User: The target is a cyclophilin-like domain-containing protein from Staphylococcus: MTHISLTIQDKTYDATLYDNPTTHQLSTLLPLTITMNELHGNEKYHTLDTTLPTNAEAVRTIKTGDFMLYGDNTLVLFYQDFSTPYTYTKLGKLNDTTDLENLLGHGNVTITISKAE

The starting binder is an antibody Fv: VH: EVQLQESGPSLVKPSQTLSLTCSVTGDSIILLDVSWIRKFPGNKLEYMGYIDPFGIIHYHPSLKSRISITRDTSKNQYYLQLNSVTTEDTATYYCASIYDYVWGAGTTVTVSS VL: DIVLTQSPATLSVTPGDSVSLSCRASQSVDSMLHWYQQKSHESPRLLIKYASESMSGIPSRFSGSGSGTDFTLSINSVETEDFGMYFCQQLDEPPWTFGGGTKLEIK

Where do they meet?

Model: The site combines the target's strand residues L39, Y45, Y70 and T74 with its loop residues H40, R60, F82 through Y86, and Y88. VH mainly covers the strands, H40 and Y86, while VL lies over R60, S83 and P85. Numbering runs sequentially along each chain. All structures and binding outcomes here are computed predictions, not measurements.

User: VH Y99, in CDR-H3, touches the target's H40, F82 and Y86 and hydrogen bonds to N42 and E43. What does Y99E do?

Model: Predicted binding is about the same, so the starting design stays. Glutamate still touches H40 and Y86, and a new hydrogen bond to H40 may offset the lost contacts.

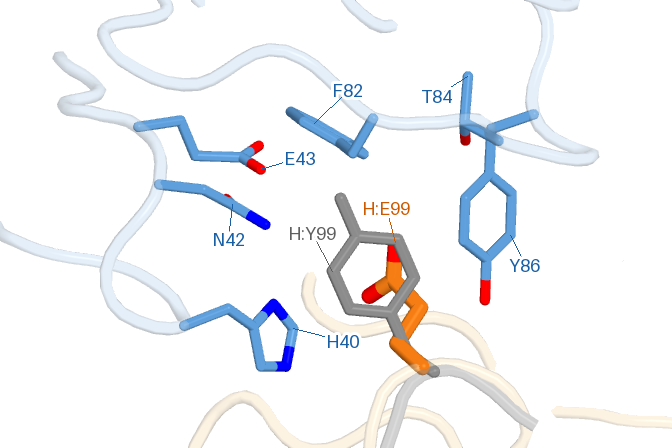
VH Y99E, with the old side chain in gray, the new one in orange, and target residues including H40, F82 and Y86 in blue. The close-ups each come from a single predicted structure, whose polar contacts are dashed; the description keeps to bonds found in a majority of the models.

User: VH F54, in CDR-H2, rests against the target's L39, Y45, Y70 and T74. What about F54W?

Model: Predicted binding hardly moves, and F54 stays. Tryptophan meets the same residues, suggesting that this largely hydrophobic patch accepts a bigger ring without rewarding it.

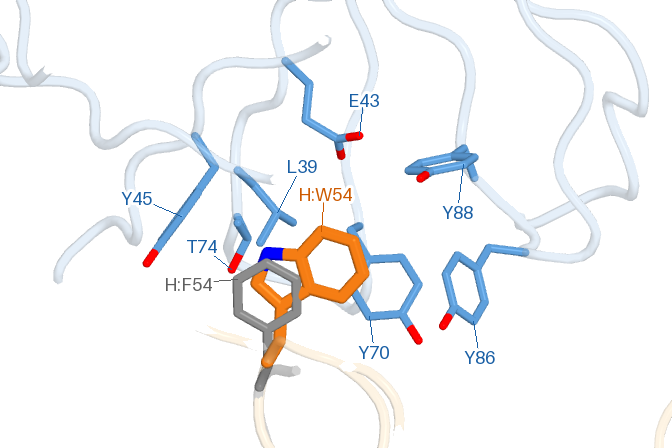
VH F54W with the target's L39, Y45, Y70 and T74.

User: VL D30, in CDR-L1, lies against the target's R60 and forms a salt bridge with it. How does D30Y fare?

Model: Predicted binding is stronger, making this the best design so far. Tyrosine keeps contact with R60 without the salt bridge, while VH Y99 loses its hydrogen bond to the target's N42. An aromatic ring can lie favorably against arginine, and that may be worth more here than a second acid, since VL D92 already pairs with R60.

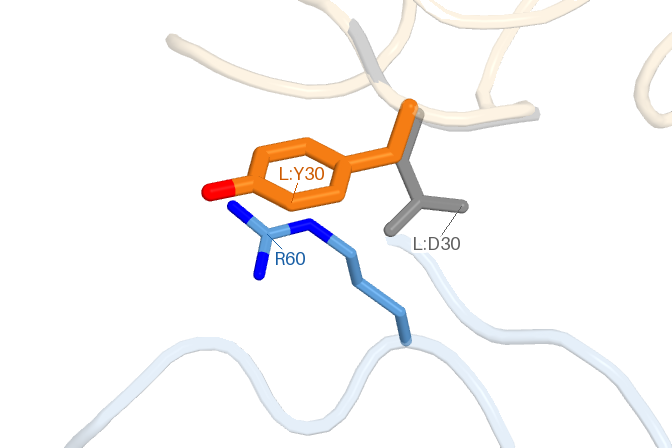
VL D30Y beside the target's R60.

User: On that background, what if VH F54, against the target's L39, Y45, Y70 and T74, becomes F54H?

Model: The variant has weaker predicted binding and is dropped. Histidine keeps Y45 and Y70 but loses L39 and T74, although VH P53 gains contact with L39. In this setting, the smaller, more polar ring seems to cover the patch less well.

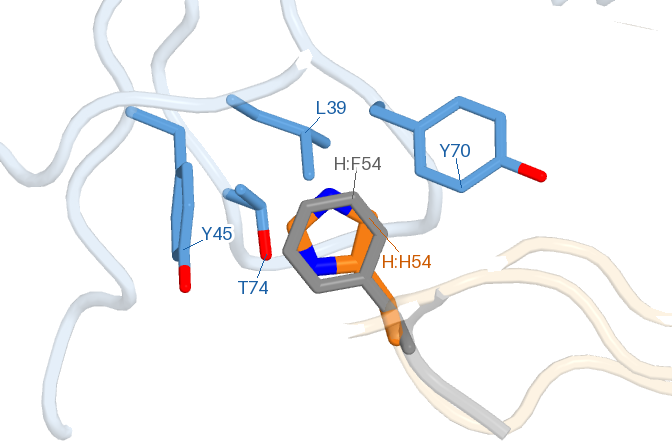
VH F54H with the target's L39, Y45, Y70 and T74.

User: VH D52, in CDR-H2, touches and hydrogen bonds to the target's Y70. What happens with D52N?

Model: Predicted binding is much weaker, so D52 stays. The contacts don't explain this: asparagine keeps the hydrogen bond and also reaches Y86, and VH P53 gains contact with L39. The negative charge may matter, perhaps because a carboxylate accepts a stronger hydrogen bond than an amide.

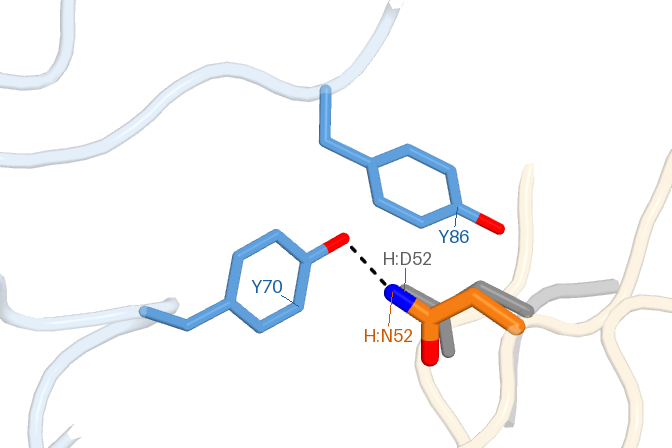
VH D52N with the target's Y70 and Y86.

User: In the best design so far, VH Y99 touches the target's H40, F82 and Y86. What does Y99N do?

Model: It leaves predicted binding essentially unchanged and isn't kept. Asparagine loses H40 and F82 but stays against Y86 and hydrogen bonds to it, which may compensate.

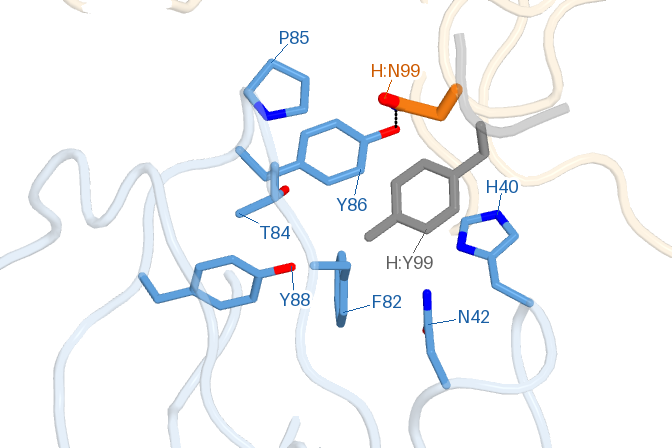
VH Y99N with target residues including H40, F82 and Y86.

User: And Y99L, replacing that same VH tyrosine?

Model: Predicted binding is again similar, and Y99 remains. Leucine touches the target's H40 and Y86 with no hydrogen bond, so neither a ring nor a polar group appears essential here.

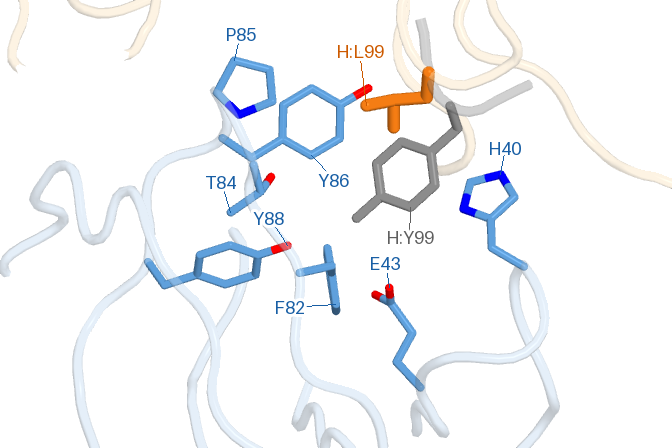
VH Y99L with target residues including H40, F82 and Y86.

User: VL L91, in CDR-L3, sits against the target's P85. What about L91Y?

Model: This weakens predicted binding, so leucine stays. Tyrosine still meets P85, and VH P53 gains contact with the target's L39, but VL W96 loses its contact with Y86. The larger ring may disturb how CDR-L3 fits around this target loop.

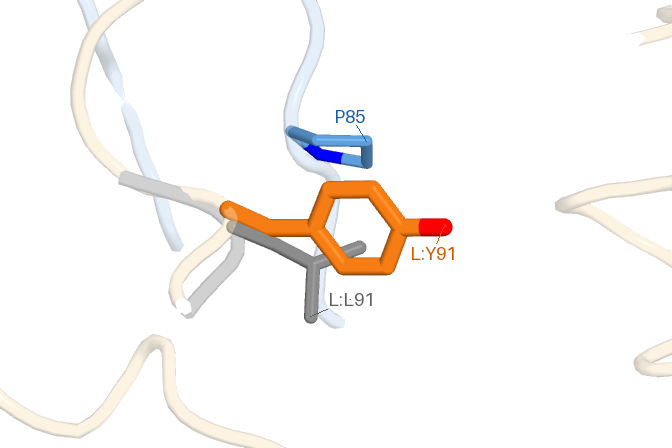
VL L91Y beside the target's P85.

User: VH P53, in CDR-H2, now only grazes the target's L39, H40 and Y86. How does P53A fare?

Model: Predicted binding becomes stronger, and the variant, which also carries VL D30Y, is the best design so far. Alanine settles against L39, while VH D33 gains contact with Y86 and hydrogen bonds to both H40 and Y86. Removing proline's bulk and backbone constraint probably lets the neighboring loops sit closer to the target.

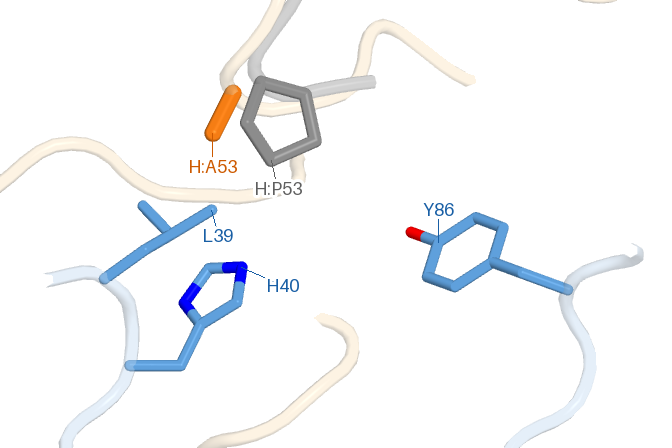
VH P53A with the target's L39, H40 and Y86.

User: With A53 next door, VH F54 still contacts the target's L39, Y45, Y70 and T74. What does F54H do now?

Model: This time predicted binding holds about level, and F54 is retained. Histidine loses T74 but keeps L39, Y45 and Y70, and adds a hydrogen bond to the target's E43. Alanine may let it find a better position, which shows how the effect of a change can depend on its neighbors.

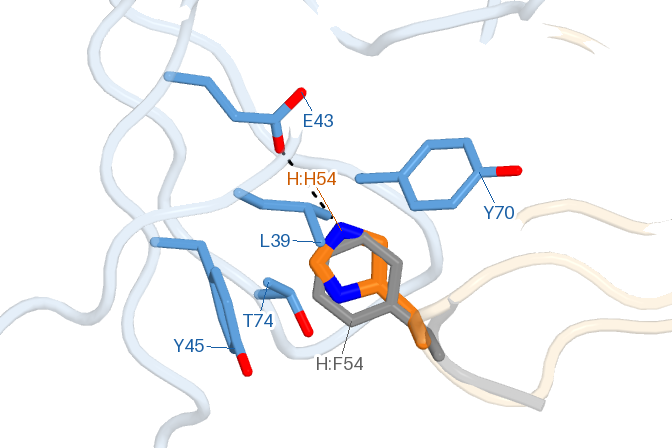
VH F54H with the target's L39, E43, Y45, Y70 and T74.

User: VL Y50, in CDR-L2, touches the target's S83 and hydrogen bonds to its backbone. What about Y50L?

Model: Weaker predicted binding results, so tyrosine stays. Leucine still touches S83 but has no hydroxyl for the hydrogen bond, a likely cause of the loss.

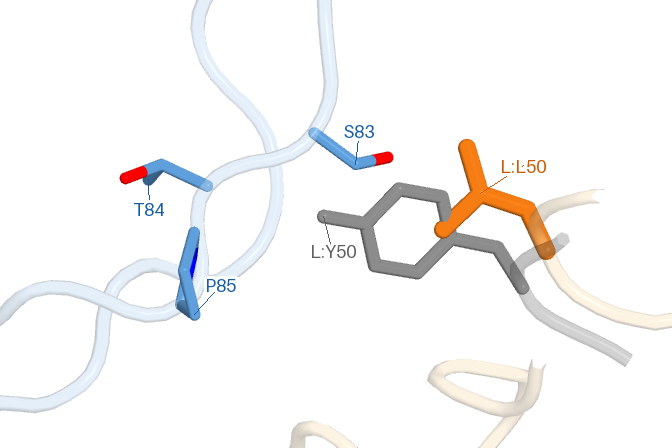
VL Y50L with the target's S83, T84 and P85.

User: VH I30, in CDR-H1, has no consistent contact with the target. What does I30E do?

Model: Predicted binding shows no real difference, and I30 stays. Glutamate forms a hydrogen bond to the backbone of the target's H40, but the cost of taking a charged group out of water may cancel the gain.

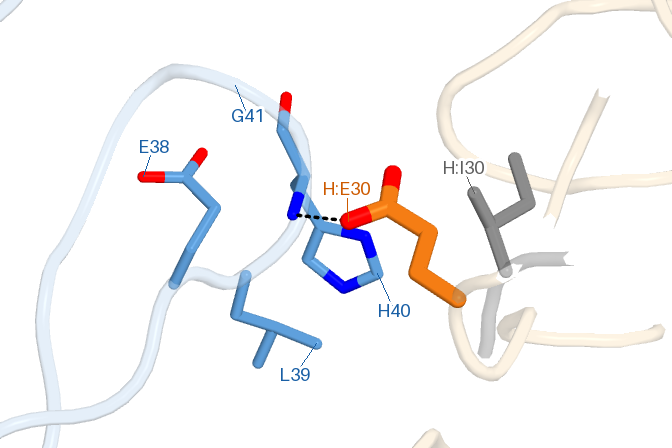
VH I30E with the target's E38, L39, H40 and G41.

User: VH Y99 now hydrogen bonds to the target's T84, besides touching H40, F82 and Y86. How does Y99Q fare?

Model: Predicted binding is comparable, so the change isn't adopted. Glutamine touches only H40, and VH D52 loses a contact with Y86. With glutamate, asparagine and leucine also tolerated, this position seems to contribute little that is specific to tyrosine.

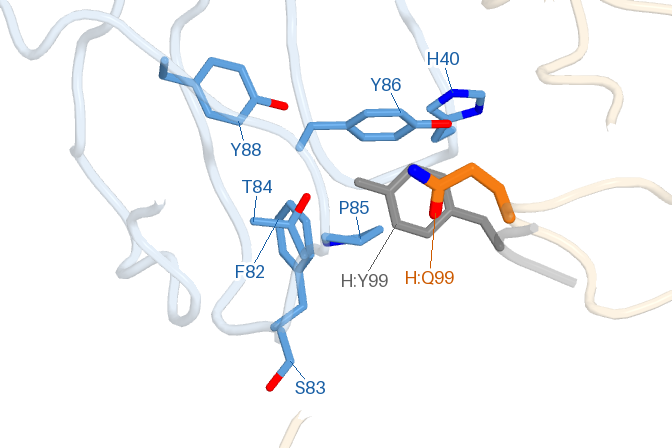
VH Y99Q with target residues including H40, F82, T84 and Y86.

User: VH D33, in CDR-H1, lies against the target's Y86 and hydrogen bonds to it and to H40. What happens with D33N?

Model: Predicted binding is far weaker, and D33 stays. Asparagine keeps its contact and hydrogen bond with Y86 but loses the bond to H40. VH D52 also loses Y86, and VH Y99 loses F82. A carboxylate can accept hydrogen bonds through both oxygens, so it probably links H40 and Y86 in a way the amide cannot.

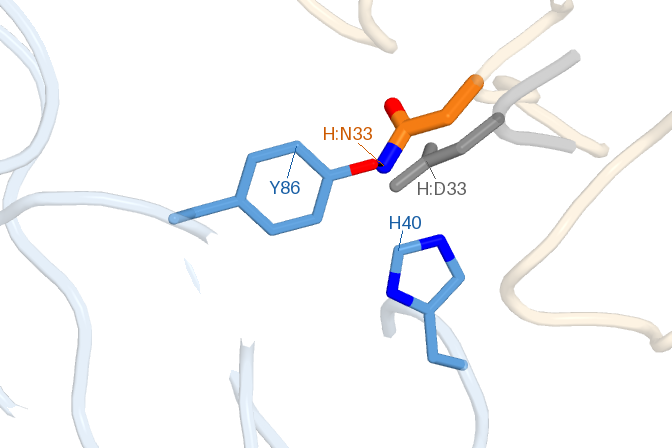
VH D33N with the target's H40 and Y86.

User: What about F54S, at the VH position facing the target's L39, Y45, Y70 and T74?

Model: Predicted binding is much weaker, so F54 remains. Serine only brushes Y70 and G71, and the antibody shifts on the target. VH D33 loses its hydrogen bond to H40, while VH Y50 and D52 lose contact with Y86. A ring here seems to anchor the surrounding interface.

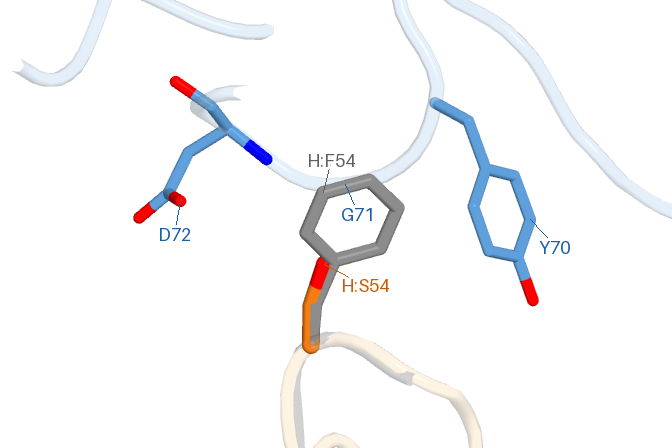
VH F54S with the target's Y70, G71 and D72, the old binder laid onto the new pose.

User: VH V34, in CDR-H1, makes no lasting contact with the target. What does V34I do?

Model: Predicted binding is little changed, and V34 stays. Isoleucine doesn't engage the target either, which probably explains the result, although VL W96 loses contact with the target's Y86.

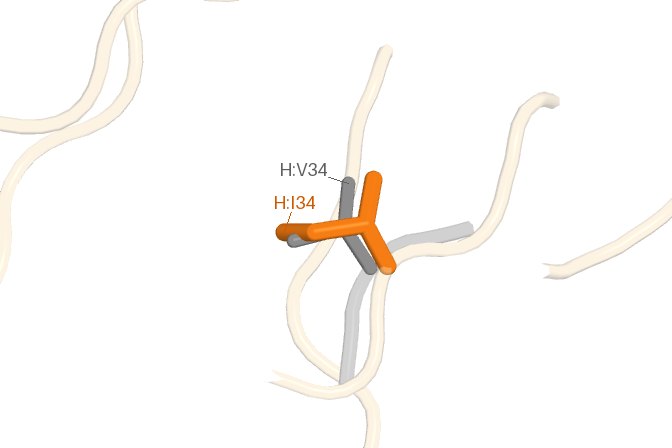
VH V34I, with no target residue close enough to be drawn.

User: Which design is best overall?

Model: The one with VL D30Y + VH P53A. Its predicted binding is much stronger than the starting design's, and its interface is modelled with confidence: VH: EVQLQESGPSLVKPSQTLSLTCSVTGDSIILLDVSWIRKFPGNKLEYMGYIDAFGIIHYHPSLKSRISITRDTSKNQYYLQLNSVTTEDTATYYCASIYDYVWGAGTTVTVSS VL: DIVLTQSPATLSVTPGDSVSLSCRASQSVYSMLHWYQQKSHESPRLLIKYASESMSGIPSRFSGSGSGTDFTLSINSVETEDFGMYFCQQLDEPPWTFGGGTKLEIK

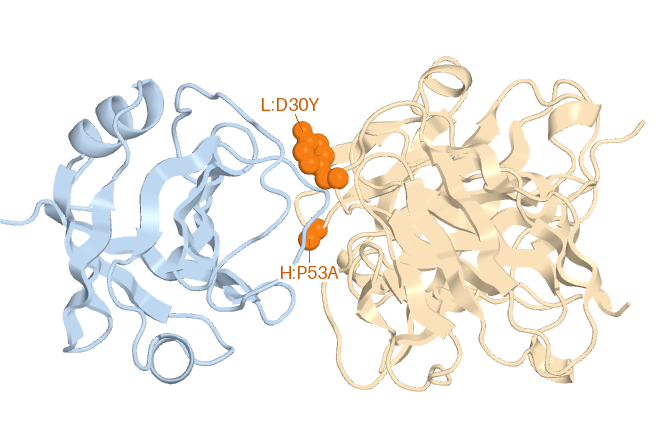
The final complex, with the target in pale blue, the binder in pale orange, and side chains that differ from the start as orange spheres.

User: What does this target want from a binder?

Model: The predictions favor an aromatic ring at VH 54, over the target's L39, Y45, Y70 and T74. Phenylalanine and tryptophan perform alike, while histidine keeps pace only with alanine at VH 53. They also favor aspartate at VH 33, facing the target's H40 and Y86, and at VH 52, facing Y70. Alanine suits VH 53 better than proline.

In VL, they favor tyrosine at 30 against the target's R60, alongside D92, whose salt bridge is untested. Tyrosine suits VL 50, reaching the S83 backbone, and leucine suits VL 91, against P85. VH 99 tolerates varied side chains, and the changes at VH 30 and 34 add nothing.

The largest predicted losses, and so the main things to avoid, come from replacing VH D33 or D52 with asparagine or shrinking VH F54 to serine. Leucine at VL 50 and tyrosine at VL 91 are also disfavored.